Engineer: A tryptophan on a loop marks this site on the target, a ShKT domain-containing protein from Strongyloidoidea.

The target sequence is: MPCCLETIGRNSCEEMSRTKPYAFEEKCENDPDFAIIQCCQTCQTSVKDYGLKIFKKGKKSKECFDRHAKKFCLQFLYRLGAWSGMQNNEMSCEGDSLPLAFRICRKTCGFCDRRLYINNNVSDYCKEREKKYLN

The starting minibinder, 68 residues long, is: MSIDYLEELMKRNPIKALDAAFDMIEESEIFGTKSKEQVFKIVKKIIKKHFPEDSKKYKALIEILKAL

Here is the predicted structure of the unmutated complex.
Amino acid sequence: MPCCLETIGRNSCEEMSRTKPYAFEEKCENDPDFAIIQCCQTCQTSVKDYGLKIFKKGKKSKECFDRHAKKFCLQFLYRLGAWSGMQNNEMSCEGDSLPLAFRICRKTCGFCDRRLYINNNVSDYCKEREKKYLN
Amino acid sequence: MSIDYLEELMKRNPIKALDAAFDMIEESEIFGTKSKEQVFKIVKKIIKKHFPEDSKKYKALIEILKAL
């Protein structure tokens, strides 16, 4: 499963919450990209509990989709075609491209599997990021 | 988020630059500063600066941008 990120930035997320509270709360509840990746800390999202809720029906859940064709996402996942030549910014479901993979290839990357959230099975990207913060 | 930051990031890590483009769209929509179409034009122009239009990398980055 993904981890709680704040890619928009804490200051911007907090300003959104203060100045646009209705829109902010709507996004925290209904938009997985916003709730987990963009403003997770300010939304106070429990990724485990949120994932169990929004992926209640697994792959059939409303929020379980790819923003692109499955063929494109499989090339993303296996680093084929145009992606095979991208050094240091290779697309994959894990590692540095995890935020983008969750946004555009959520279903193909397997992020809709409830077992990830039941077992608290965090990605390697998140484990490596967490180790940096322990110091 | 600034256009200068996005341009610098596109040079170093195009995939992270597209992540930042998703964030710019969301931030602009909530604060009412730029439309999605305006951000799309900005990001496409930056991609053109760094990648030839007939390259595999350009085409792949444009396909991600279309998924926004």
């Amino acid at each position: 499963m993904p981890c709680c990120l704040e890619t928009i930035g804490r200051n911007s997320c907090e300003e959104m919450s203060r100045t646009k509270p209705y829109a902010f709360e709507e996004k925290c509840e209904n938009d997985p990209d916003f709730a987990i990746i963009q403003c997770c800390q300010t939304c106070q999202t429990s990724v485990k509990d949120y994932g169990l809720k929004i992926f209640k029906k697994g792959k059939k859940s409303k929020e379980c989709f790819d923003r692109h064709a499955k063929k494109f996402c499989l090339q993303f996942l296996y680093r084929l075609g145009a992606w095979s030549g991208m050094q240091n910014n290779e697309m994959s479901c894990e590692g540095d491209s995890l935020p983008l993979a969750f946004r555009i290839c959520r279903k193909t990357c397997g992020f809709c599997d409830r077992r990830l959230y039941i077992n608290n099975n965090v990605s390697d990207y998140c484990k490596e990021r967490e180790k940096k913060y322990l110091n | 988020m600034s256009i200068d930051y996005l341009e610098e990031l596109m040079k170093r890590n195009p995939i992270k630059a597209l992540d930042a483009a998703f964030d710019m769209i969301e931030e602009s929509e909530i604060f009412g500063t730029k439309s999605k179409e305006q951000v799309f034009k900005i990001v496409k122009k930056i991609i053109k600066k760094h990648f030839p239009e007939d390259s595999k990398k350009y085409k792949a980055l444009i396909e991600i941008l279309k998924a926004l």

Analyst: The binder meets the target through its helices 2 and 4, and that tryptophan is the target's W83. Every structure and outcome here is computed, with no affinity measured.

Engineer: What does I15L do, on binder helix 2?

Analyst: Predicted binding is stronger, and the swap enters the working design. Leucine keeps isoleucine's contacts with target W83, M91 and L100 but leaves N89, while binder P14 gains W83. Branching farther from the backbone may suit this hydrophobic patch.

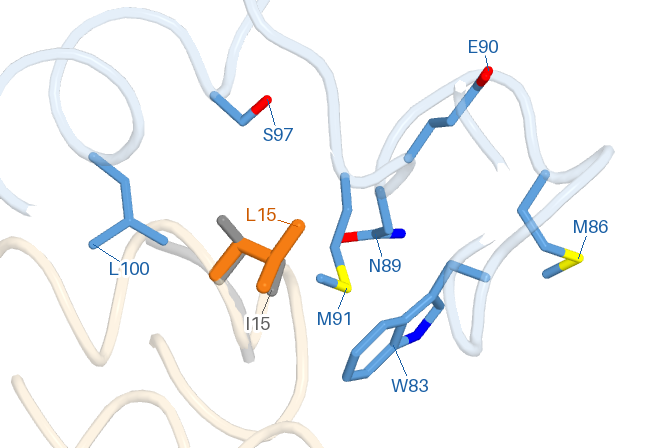
I15L is shown with the old side chain gray, the new one orange and target residues, including W83, M91 and L100, blue. These views use one predicted model apiece and draw its polar contacts as dashes; some don't hold up in repeat predictions, and the text doesn't count them.

Engineer: And D23S, farther along that helix?

Analyst: It is superior by the score and is kept. Aspartate hydrogen-bonds to target T7 and Q38 and forms a salt bridge with R103, whereas serine only rests against I8. Those losses do not explain the gain, but a smaller residue may let the helix settle, since binder L18 now reaches target L100 and binder F22 reaches target D33.

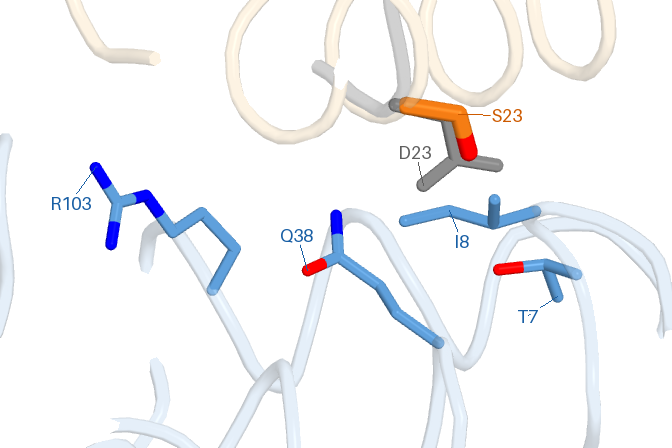
D23S appears beside target T7, I8, Q38 and R103.

Engineer: How about E27V+A60D, on helices 2 and 4?

Analyst: Predicted binding is improved, so both swaps carry forward. Valine gives up glutamate's hydrogen bond to target S12 and lies against nonpolar I8 as well as M16. Aspartate keeps alanine's contact with target W83, adds a hydrogen bond to it and touches M91. Either swap could be responsible.

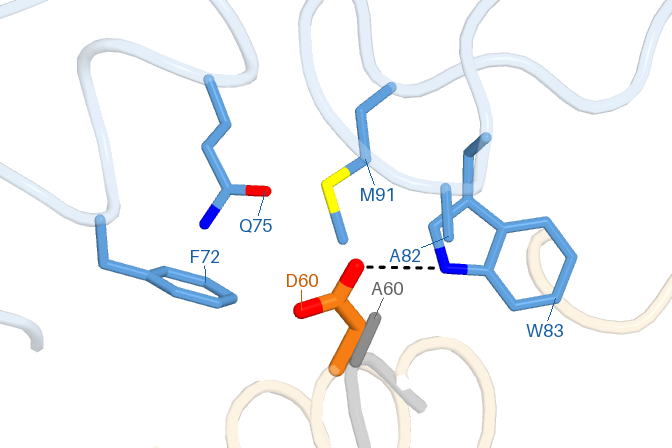
A60D is drawn with target F72, W83 and M91.

Engineer: What follows from K16V+V27T, both on helix 2?

Analyst: Predicted binding is much weaker, and the working design stays. Lysine lies against target D96, which valine only grazes. Threonine holds target M16 but loses I8, bringing a hydroxyl to a nonpolar spot. This step alone cannot divide the blame.

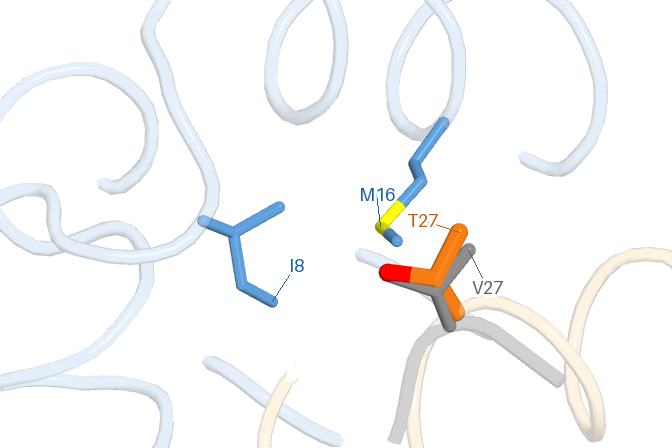
V27T is shown near target I8 and M16.

Engineer: And K16V by itself?

Analyst: It is far inferior by the score, so it does harm without V27T. Valine meets target P99 instead of D96, and the binder shifts, its L15 losing target N89. A long, positive side chain near acidic D96 may help position the helix.

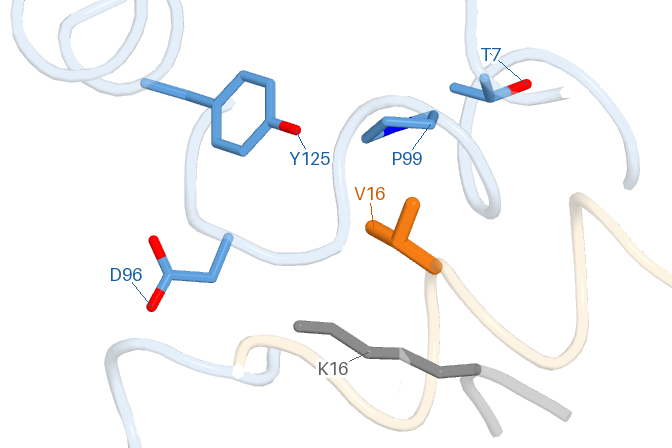
K16V appears with target T7, D96, P99 and Y125.

Engineer: What about L15Y+D19E, on the same helix?

Analyst: The pair reduces predicted binding and is dropped. Tyrosine leaves leucine's place against target N89, E90, M91 and L100 for W83, G85 and M86, and hydrogen-bonds to the A82 backbone. Glutamate touches target P99 and L100 as aspartate does. The ring may be too bulky for leucine's niche, though its effect is not isolated.

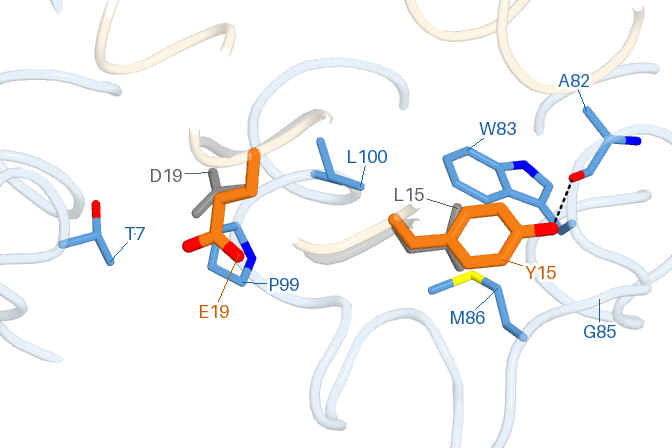
L15Y+D19E is drawn among target A82, W83, M86, P99 and L100.

Engineer: How does K57F fare, on helix 4?

Analyst: Predicted binding is greatly reduced. Phenylalanine adds target F72 and M91 to lysine's A82 and W83, but the binder moves, and its F22 loses target D33 and Q38. Making room for a ring here may unseat helix 2.

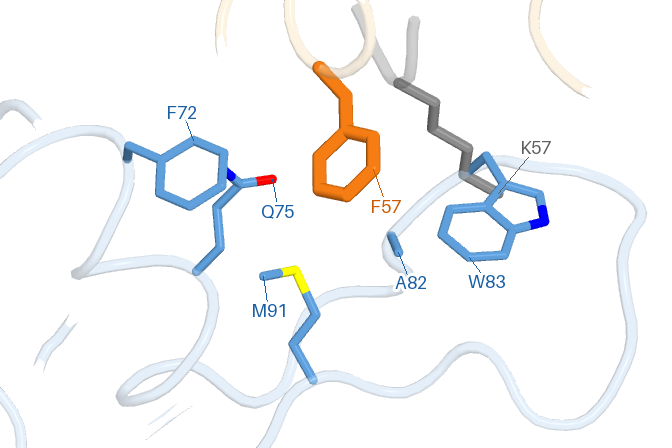
K57F is shown near target F72, W83 and M91, with the old binder laid onto the new pose.

Engineer: Take E26N+A67L, on helices 2 and 4.

Analyst: By the score, that is far inferior to the working design. Asparagine trades glutamate's salt bridge with target K27 for hydrogen bonds to K27 and Q38. Leucine retains alanine's contacts with target R67 and H68 but loses I104. Either loss might matter.

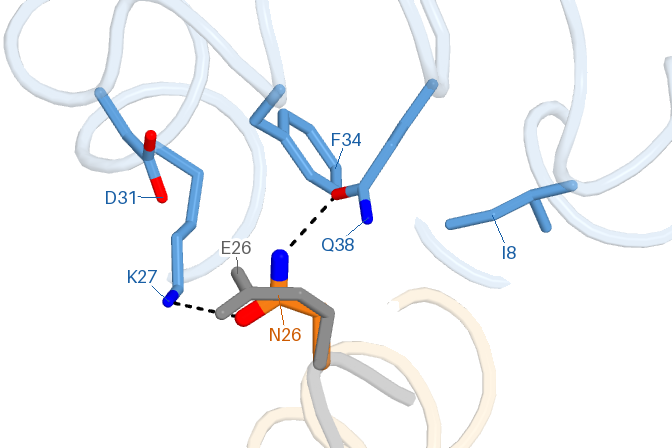
E26N appears beside target K27, D31 and Q38.

Engineer: What does E26N do alone?

Analyst: It makes predicted binding much weaker. Asparagine hydrogen-bonds to target K27, D31 and Q38, but the salt bridge is gone, and binder L18 and D19 come off target L100. A short, neutral amide seems a poor substitute for a longer, charged side chain here.

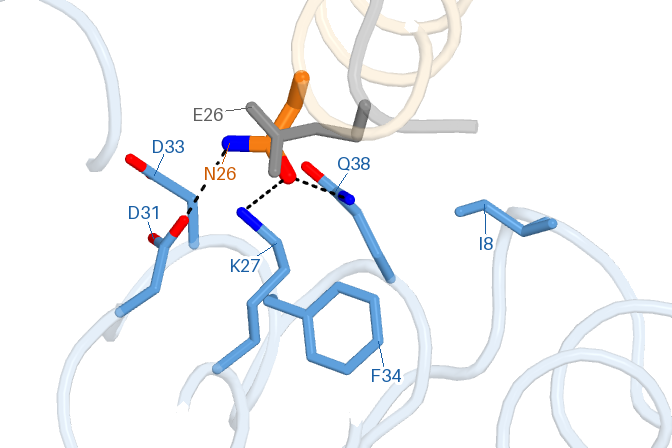
E26N is drawn with target K27, D31, D33 and Q38.

Engineer: And A67L alone?

Analyst: Predicted binding is sharply reduced here too. The binder is displaced, and leucine meets target F72 in place of R67, H68 and I104. Alanine probably occupies a space too tight for leucine.

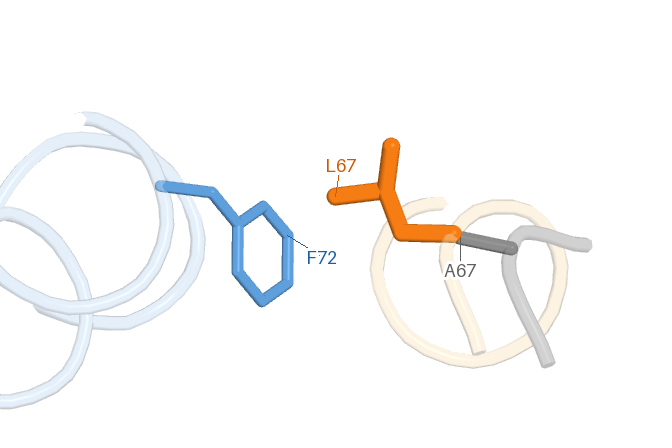
A67L is shown by target F72, with the old binder laid onto the new pose.

Engineer: What if the step is E26N+E63S, again spanning helices 2 and 4?

Analyst: It is inferior by the score, and neither swap is kept. The salt bridge to target K27 disappears again. Serine preserves glutamate's hydrogen bond to target H68 but not its packing against H68 and F72. The drop is smaller than with E26N alone, for reasons the contacts leave unclear.

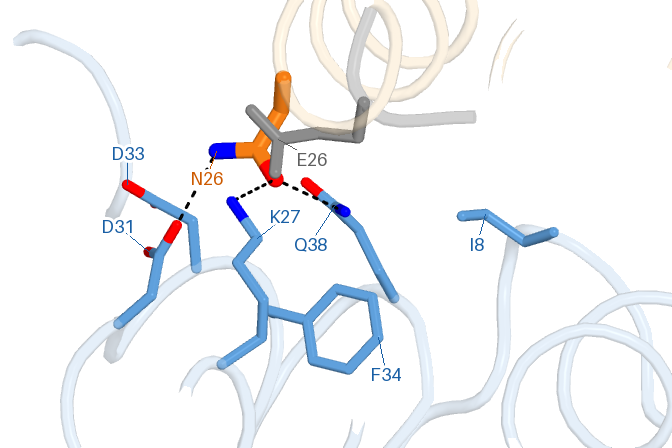
E26N appears among target K27, D31, F34 and Q38.

Engineer: How does L15Q+L61E turn out, on those same helices?

Analyst: Predicted binding is far weaker, and the variant has no reliable placement on the target. In the working design, L15 touches target M91 and L100, and L61 touches target W83. Making both leucines polar plausibly removes hydrophobic support, though neither swap is tested alone.

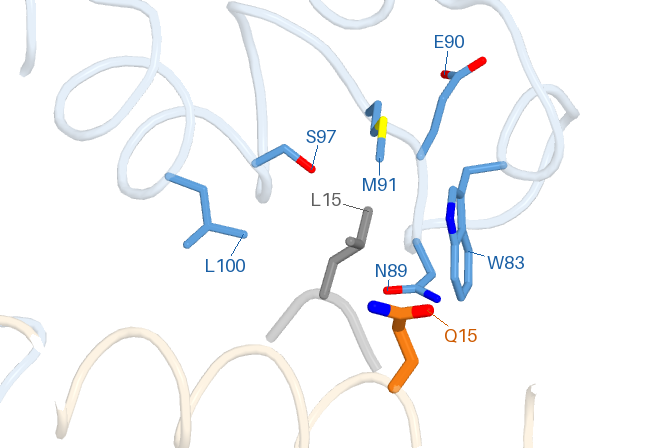
L15Q is shown near target N89, M91 and L100, with the variant laid onto the earlier design's pose.

Engineer: What about E26R, reversing a charge on helix 2?

Analyst: Predicted binding is essentially unchanged, so glutamate stays. Glutamate pairs with target K27 while sitting near like-charged D31; arginine pairs with D31 while sitting near K27 and R103. Given the asparagine result, a long side chain with a salt bridge may matter more than the sign of its charge.

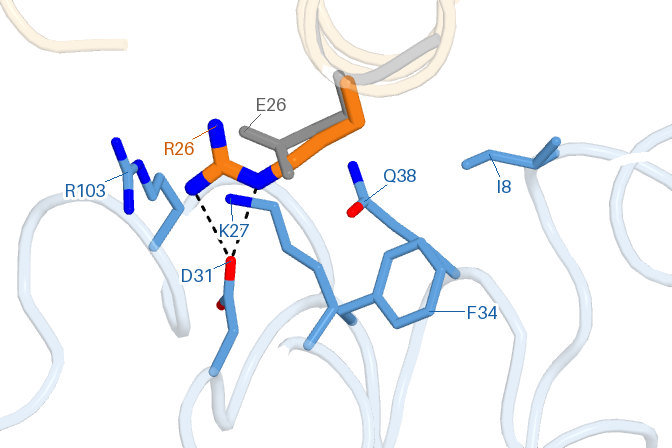
E26R is drawn with target K27, D31 and R103.

Engineer: And F22L, in the middle of that helix?

Analyst: The variant is far inferior by the score. Phenylalanine spans target D33, Q38 and R103, whereas leucine reaches only R103, and binder D19 loses target L100. The broad, flat ring probably covers this surface in a way leucine cannot.

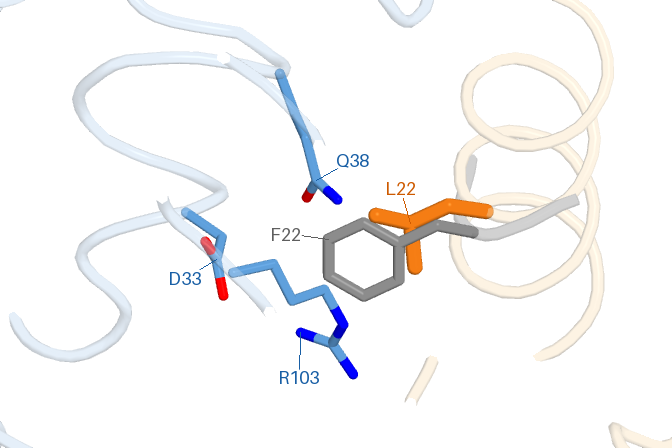
F22L appears beside target D33, Q38 and R103.

Engineer: What comes of I3F, on helix 1?

Analyst: It scores about level with the working design and is not adopted. Neither side chain makes lasting contact with the target, which likely explains the tie.

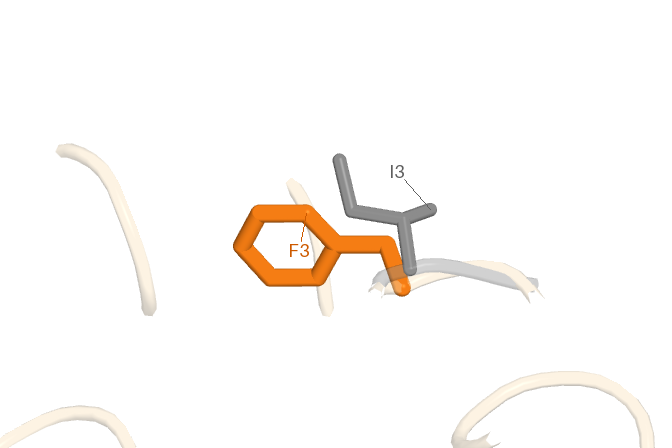
I3F is shown with no target residue close enough to draw.

Engineer: And D60T, on helix 4?

Analyst: Predicted binding stays much the same, and aspartate remains. Threonine lacks the hydrogen bond to target W83 but still lies against W83 and M91, and adds F72. That bond appears dispensable, or the extra packing offsets its loss.

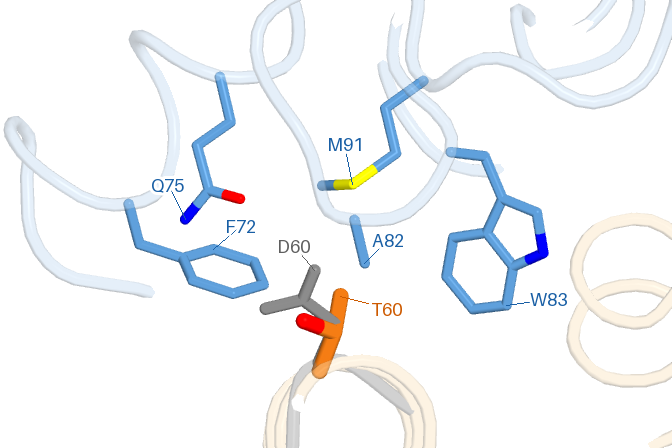
D60T is drawn with target F72, W83 and M91.

Engineer: Which design is best overall?

Analyst: The one carrying I15L+D23S+E27V+A60D, with a confidently modelled interface and far stronger predicted binding than the start.

Its sequence is: MSIDYLEELMKRNPLKALDAAFSMIEVSEIFGTKSKEQVFKIVKKIIKKHFPEDSKKYKDLIEILKAL

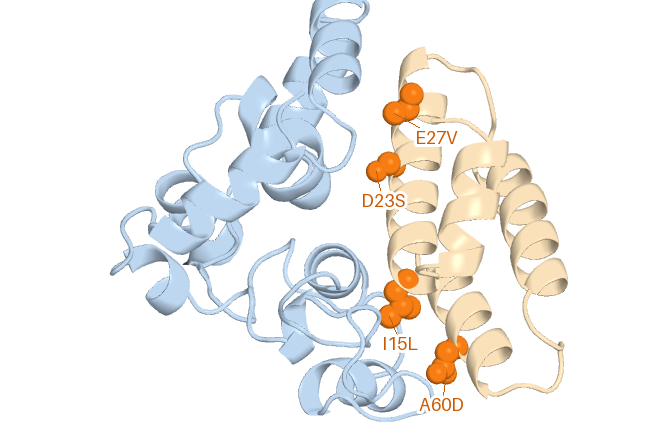
The whole final complex shows the target pale blue, the binder pale orange and side chains that differ from the start as orange spheres.

Engineer: So what does this target want from a binder?

Analyst: On binder helix 2, the predictions favor leucine at 15 against target M91 and L100, lysine at 16 by target D96, an aromatic ring at 22 over target Q38 and R103, and serine over aspartate at 23. They prefer a long, charged residue at 26, pairing with target K27 or D31. Valine at 27 fits target I8 and M16, though its benefit is never isolated.

On helix 4, they favor a small alanine at 67, accept aspartate or threonine at 60 beside target W83, and place hydrophobic L61 and I64 against the patch around target W83 and M91. They argue against valine at 16, leucine at 22 or 67, asparagine at 26, phenylalanine at 57, and making 15 and 61 polar together.